Replacements in a minibinder against a CHAT domain-containing protein

The target is a CHAT domain-containing protein from the spotted fever group, possibly a single domain of it.

Target sequence: MNNNSHNNPDNTMPLAVIITVHYDNNSAFNKNRGYFKANKQQLLNGYKVIEIDDIASPRDIENILKDIPPDKIVFFWLRGHGEAKSIRFSEQNYLLSQEVEEIFHWLPNKLQAKAILYLESCSTGSLENDFYNNIQFSFAKLTKP

Starting binder sequence: QSIQEELLPRVMNFIRNEYEAQASSSSSSSSSSSSSSSEAEEDEGGNVIIINRPESLDDLEAQANRVKRRFLQ

The two are predicted to dock like this:
């Protein structure tokens, strides 16, 4: 019974959004690495997927996703090199934890209740300085309506 | 409801597999401390589930336990 072939997705499918930053000097987010591509496809089977690669500024994301209706996104996956308080998008552009509300004010409206936000960034020093001012906490505060 | 019940375990399993793959090819990641446990940050009101890239298997388990307690009960 479970022969769910890849039919053309329709607009009623739940939406997953995957954003990969431009800056990846050690190729941590190489989409052709090993079985990553197949595992990602298996993970997201059954969802409509919007993949946006090579994003050089966090401020560009709002316009790219402007037509997504409210409560549509069930999975928001941000891939970038980071520290506790920042994610680097390009050589010159960072998302700073204090900018999250300003830059992503639009995001909570498009997220479905209990949507998953996966912040795939290296946060190895996140607790060394200030536990409540890291990127994770900033997104948590943003999604507290 | 059933979407998040299905998707969340798939996401956590995917993250575990990716972490283990990266650990086998990386020479760092000897940090075995559980100093970043997210035990107290509960949020009321049907908010979203936030998952970070884990810094250790203990961190991944801590995140999984926090999410399970908050959103899968």
């Amino acid at each position: 019974m479970n022969n769910n072939s890849h039919n053309n997705p329709d607009n009623t499918m739940p939406l997953a959004v995957i954003i990969t930053v431009h800056y990846d000097n050690n190729s941590a987010f190489n989409k052709n690495r090993g079985y990553f591509k197949a595992n990602k496809q298996q993970l997201l089977n059954g969802y409509k997927v919007i993949e946006i690669d090579d994003i050089a500024s966090p401020r560009d994301i709002e316009n790219i996703l402007k037509d997504i209706p409210p409560d549509k996104i069930v999975f928001f996956w941000l891939r970038g090199h980071g520290e506790a308080k920042s994610i680097r998008f390009s050589e010159q552009n960072y998302l700073l934890s204090q900018e999250v509300e300003e830059i992503f004010h639009w995001l909570p409206n498009k997220l479905q209740a209990k949507a998953i936000l996966y912040l795939e960034s290296c946060s190895t020093g996140s607790l060394e300085n200030d536990f409540y001012n890291n990127i994770q906490f900033s997104f948590a505060k943003l999604t507290k309506p | 409801q059933s979407i998040q019940e299905e998707l969340l375990p798939r996401v956590m399993n995917f993250i575990r597999n990716e972490y283990e793959a990266q650990a086998s090819s990386s020479s760092s990641s000897s940090s075995s401390s559980s100093s970043s446990s997210s035990e107290a940050e509960e949020d009321e009101g049907g908010n979203v589930i936030i998952i970070n890239r884990p810094e250790s298997l203990d961190d991944l388990e801590a995140q999984a336990n926090r999410v399970k307690r908050r959103f899968l009960q």

All structures here are modelled, so every effect on binding is a prediction and not a measurement.

Variant 1. Consider S34E, which is predicted to leave binding about where it is in the starting design, the first reference. Binder Ser34 sits in a long loop and has no lasting contact with the target, and neither does Glu34. The added charge apparently has no partner there. The replacement is not kept.

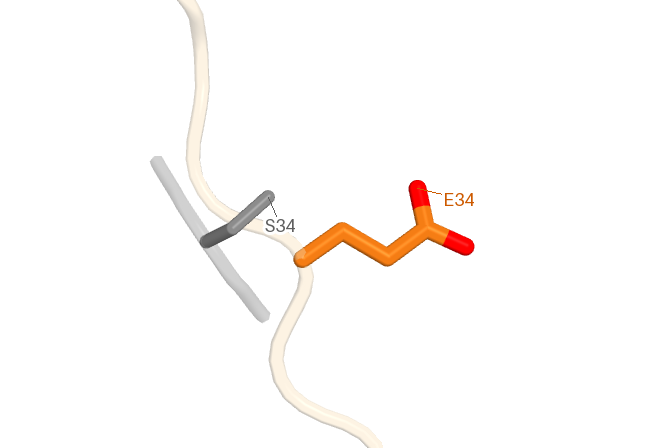
S34E, with the old side chain gray and the new one orange; target residues, blue in close-ups, are too distant to be drawn here. Only one of the repeated predictions is pictured each time, with dashes for its possible hydrogen bonds; the text counts only contacts that most of the models share.

Variant 2. The binder is modified through L7A+F14V, and its predicted affinity falls. In the first helix, Leu7 rests against target Tyr47 and Ile116, whereas Ala7 only grazes Tyr47. Binder Phe14 lies among target Phe36, Asn39, Leu43 and Trp77; Val14 keeps Asn39 and meets Phe75 and Tyr118 as the binder shifts. Smaller side chains probably cover this largely hydrophobic surface less well, though their separate costs are unknown. The reference stands.

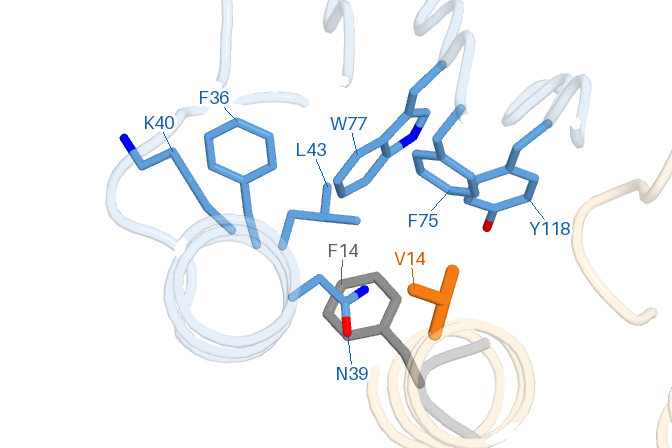
F14V, with target residues including Phe36, Asn39, Leu43, Phe75, Trp77 and Tyr118.

Variant 3. Predicted binding verdict for F14G+N47Y: worsened. Gly14 gives up the contacts of the phenyl ring. In the binder's loop, Tyr47 trades the asparagine's contact with target Lys144 for Ala113, Thr143 and hydrogen bonds to the backbone of Pro108 and Lys114. Both variants that remove binder Phe14 fare worse, which suggests that the ring matters, although neither isolates it. The pair is dropped.

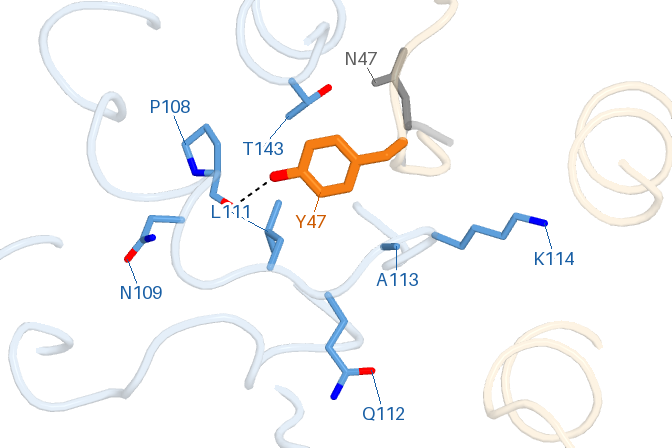
N47Y, with target residues including Pro108, Ala113, Lys114 and Thr143.

Variant 4. The E39T variant is essentially no different from the reference in predicted binding. Neither glutamate nor thre­onine at this loop position holds a contact with the target, so removing the charge seems to cost nothing. The starting design remains the reference.

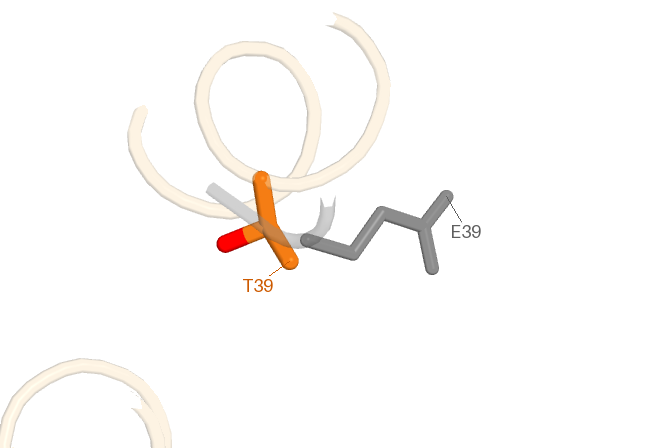
E39T, with no target residue near enough to draw.

Variant 5. If G46E is applied to the binder, binding is expected to stay flat. Loop residue Gly46 has no stable partner, and Glu46 only brushes target Ala140, Lys144 and Pro145. A carboxylate could pair with that lysine, but it forms no salt bridge in the model. Gly46 stays.

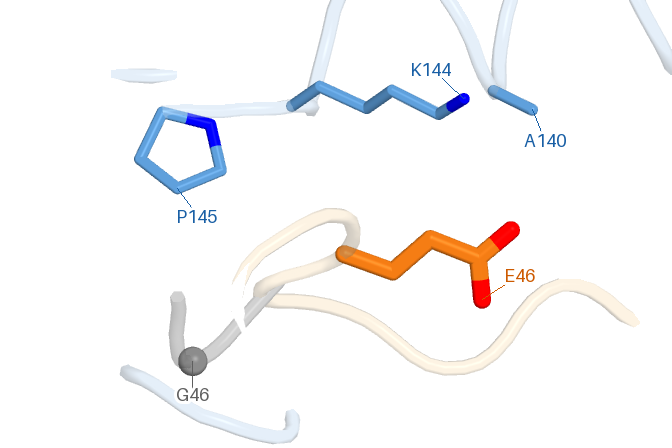
G46E near target Ala140, Lys144 and Pro145, with the old binder overlaid on the new pose.

Variant 6. Consider I3P+S33V, which is predicted to improve binding. At the start of the first helix, Pro3 keeps the isoleucine's contacts with target Pro14 and Tyr47 and adds a hydrogen bond from its backbone to Tyr47. Neighbouring binder Gln4 gains contact with target Val74 and hydrogen bonds to Gln112 and the Ala113 backbone, though those bonds also appear in variant 4 without benefit. In the loop, Val33 just reaches target Glu128, where serine had no partner. Proline often suits a helix's first turn and may settle this end against the target, but neither replacement is tested alone. This variant becomes the reference.

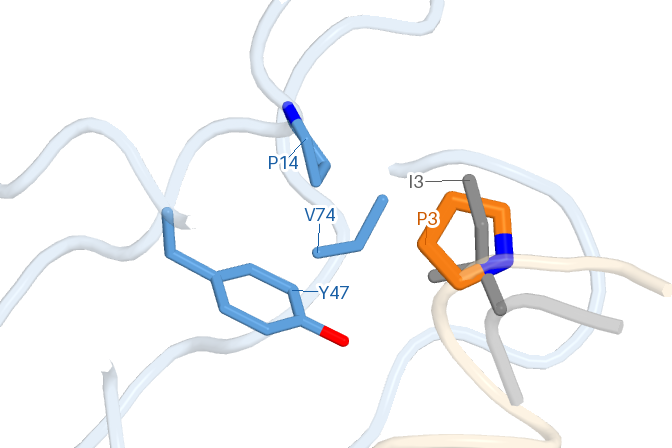
I3P, with target Pro14, Tyr47 and Val74.

Variant 7. The binder is modified through F71M, and its computed affinity rises. In the second helix, Phe71 leans only on target Lys114. Met71 keeps that contact, reaches target Ile116 and hydrogen-bonds to Lys114 through its backbone. Binder Ile49 also comes against Lys114. The flexible, unbranched methionine probably reaches a hydrophobic surface that the rigid ring cannot. F71M joins I3P+S33V in the reference.

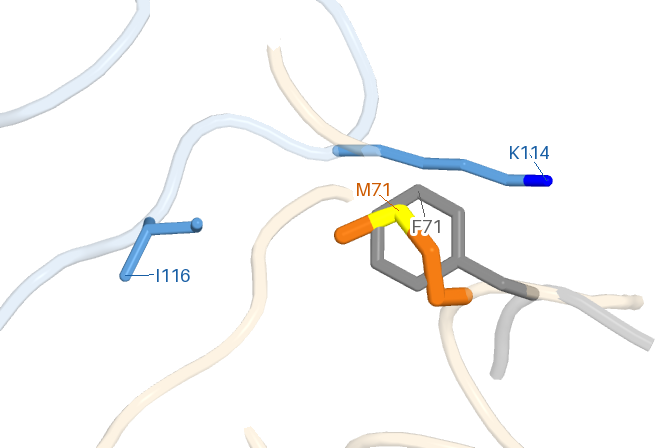
F71M, with target Lys114 and Ile116.

Variant 8. Predicted binding verdict for E42K+E44V: steady. Reversing the charge at loop position 42 removes a salt bridge with target Lys144, while Val44 settles against target Ala140, which Glu44 only skimmed. The loss and gain may cancel, or both may matter little in a flexible loop. Neither replacement is kept.

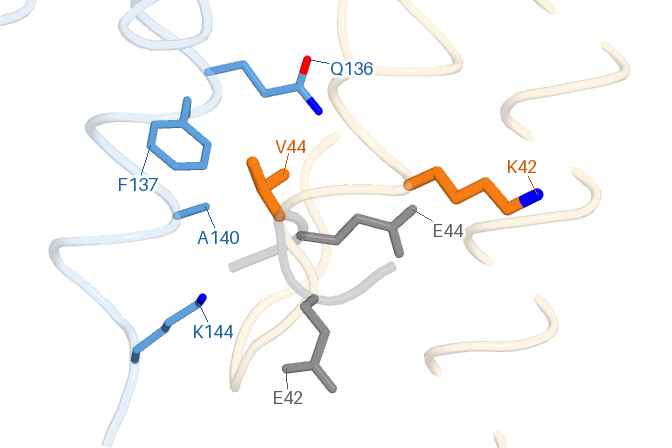
E42K+E44V, with target Gln136, Phe137, Ala140 and Lys144.

Variant 9. The R10F+V48N variant is predicted to be a far weaker binder than the reference. In the first helix, Arg10 hydrogen-bonds to the backbone of target Leu43 and Asn45; Phe10 lies against Gln42 and Leu43, but its ring cannot make those bonds. Just before the binder's strand, Val48 contacts target Ala115, Leu117 and Thr143. Asn48 bonds to the target's Gln112 backbone but puts a polar amide against Leu111 and Leu117. The binder also shifts position. Lost hydrogen bonds and misplaced polarity could both contribute, and the pair is discarded.

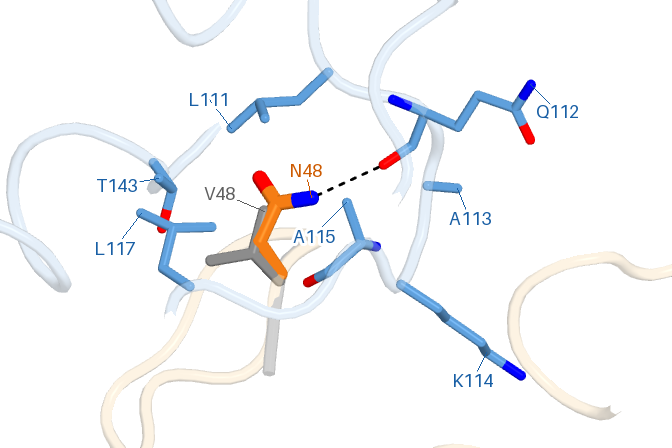
V48N, with target residues including Leu111, Gln112, Ala115, Leu117 and Thr143.

Variant 10. If M71L is applied, binding is expected to go down. Leu71 only grazes target Lys114, losing methionine's contact with target Ile116 and the backbone hydrogen bond to Lys114. Leucine is also hydrophobic but shorter and branched, so reach and shape seem to count here, as the comparison with phenylalanine suggests. Met71 stays.

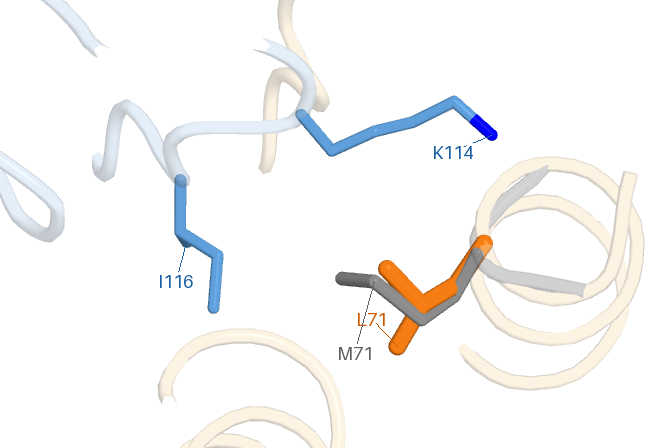
M71L, with target Lys114 and Ile116.

Variant 11. Consider R70W+Q73Y, which is predicted to worsen binding. In the second helix, Trp70 lies more fully against target Lys114 than Arg70 does. However, terminal Tyr73 loses the backbone hydrogen bond that Gln73 makes to that lysine, and binder Met71 loses its own. The bulky rings may unsettle how the binder's end meets Lys114, though their effects cannot be separated. The reference is unchanged.

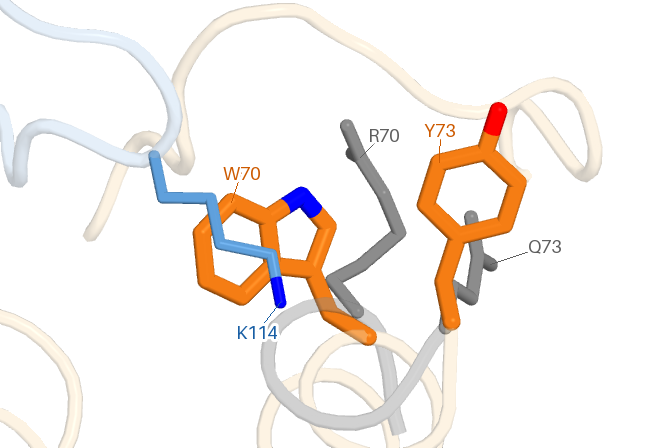
R70W+Q73Y, with target Lys114.

Variant 12. The binder is modified through E18S+S36A, and its predicted affinity holds steady. In the first helix, Ser18 gives up glutamate's salt bridge with target Arg33 and its contact with Phe36. It meets target Tyr35 instead, as do binder Phe14 and Asn17. In the loop, Ala36 loses only a faint contact with target Gln136. Either the salt bridge contributes little or the new contacts may compensate. The pair is not carried forward.

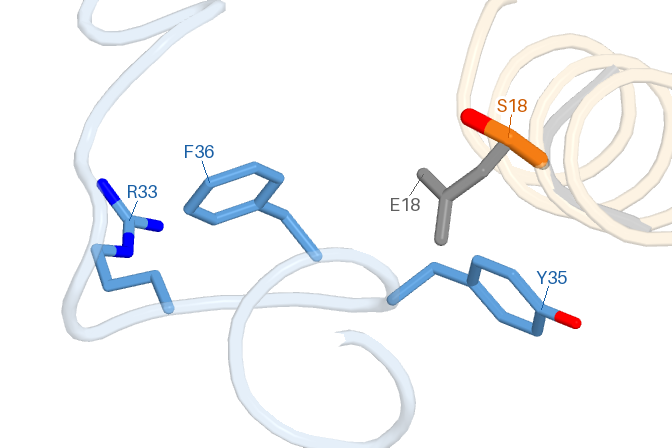
E18S, with target Arg33, Tyr35 and Phe36.

Variant 13. Predicted binding verdict for I15L+M71D: greatly worsened. In the first helix, Leu15 retains isoleucine's contact with target Tyr118, whereas Asp71 loses hold of target Lys114 and Ile116. A short, charged side chain probably cannot replace methionine's nonpolar contacts, even near a lysine. That fits the other results at position 71, but a cost from I15L is not excluded. Both are dropped.

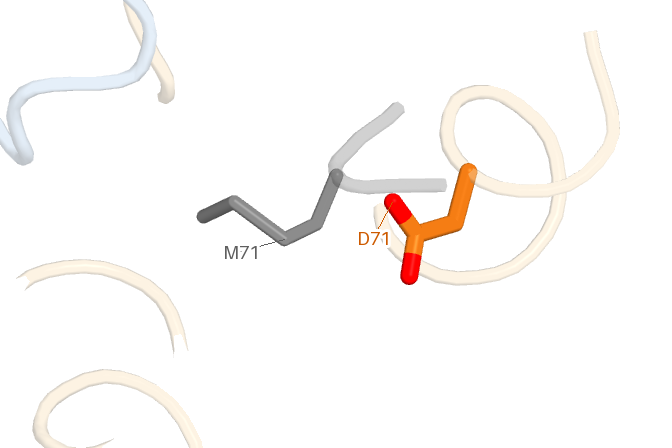
M71D, with the old binder overlaid on the new pose and no target residue near enough to draw.

Variant 14. The L7I+G45K variant is about equal to the reference in predicted binding. Ile7 keeps leucine's contacts with target Tyr47 and Phe75 and exchanges Ile116 for Leu43. In the loop, Lys45 loses glycine's backbone hydrogen bond to target Thr143 and only brushes Lys144 and Pro145. Unlike alanine, isoleucine preserves hydrophobic bulk at position 7, which may explain the tolerance. The reference stands.

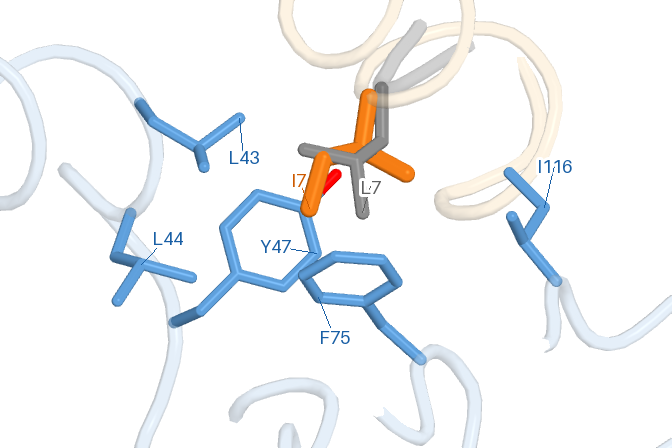
L7I, with target Leu43, Leu44, Tyr47, Phe75 and Ile116.

Variant 15. If E39T is applied to the current reference, binding is expected to stay flat, as it does on the starting design. Glu39 has no lasting partner, and Thr39 makes only a glancing contact with target Leu127, apparently too slight to matter. Glu39 stays.

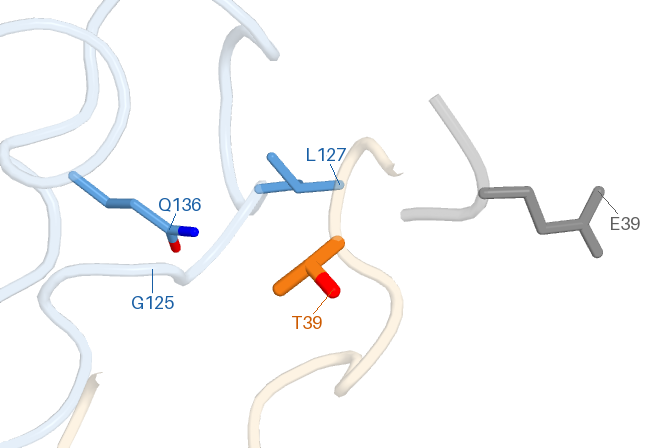
E39T near target Gly125, Leu127 and Gln136, with the old binder overlaid on the new pose.

Variant 16. Consider S38W, which is predicted to leave binding much as it is. Neither serine nor tryptophan at this loop position engages the target, and a large ring presumably adds little without a surface to cover. It is not kept.

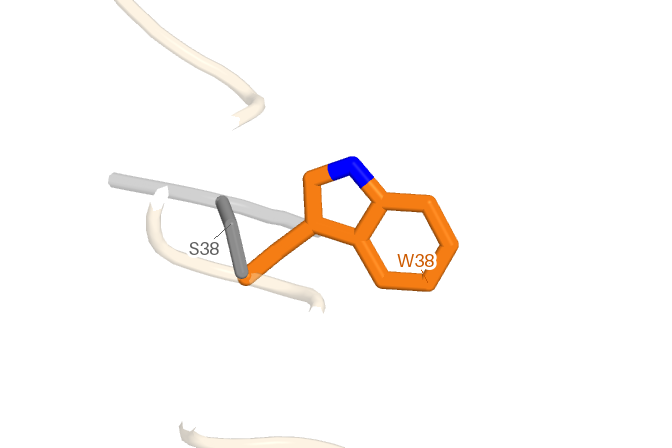
S38W, with the old binder overlaid on the new pose and no target residue close enough to show.

The best design overall carries I3P+S33V+F71M. It is predicted to bind far better than the starting design, and its interface is modelled with confidence.

Final binder sequence: QSPQEELLPRVMNFIRNEYEAQASSSSSSSSSVSSSSSEAEEDEGGNVIIINRPESLDDLEAQANRVKRRMLQ

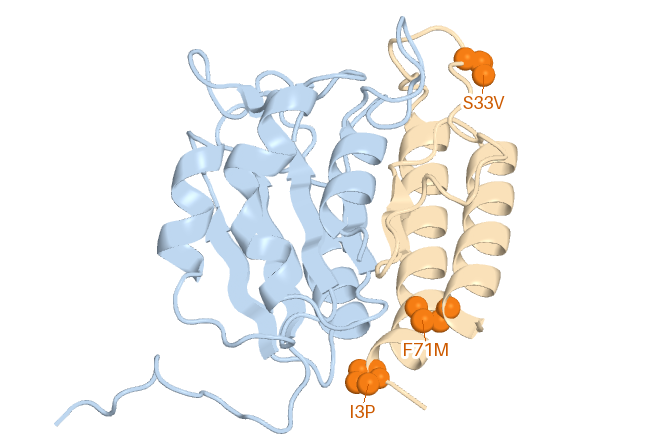
The whole final complex, with the target pale blue, the binder pale orange and side chains that differ from the start as orange spheres.

The predictions favor a binder whose first helix presents a hydrophobic face. Binder Leu7, Leu8, Val11, Phe14 and Ile15 cover a target surface that includes Phe36, Leu43, Tyr47, Phe75, Trp77, Ile116 and Tyr118. The paired replacements point to proline at binder position 3, leucine or isoleucine at 7, a hydrogen-bond donor such as arginine at 10, and a large ring at 14.

Beside that helix, binder Ile49, Ile51 and Arg53 pair their backbone with target Ala115, Leu117 and Leu119, while binder Ile50 meets target Phe139 and Ala140. These positions are never varied, so their role rests on the modelled contacts alone. Adjacent binder position 48 appears to suit a nonpolar side chain such as valine.

The clearest preference is for methionine at binder position 71, reaching target Ile116 while the backbone at 71 and 73 bonds to target Lys114. Phenylalanine and leucine both do less well there. With less certainty, because the replacements come in pairs, the predictions disfavor aspartate at 71, small residues at 7 and 14, phenylalanine at 10 with asparagine at 48, and bulky rings at 70 and 73. Most replacements tried in the binder's loop between positions 34 and 46 make little contact with the target, and none brings a predicted gain.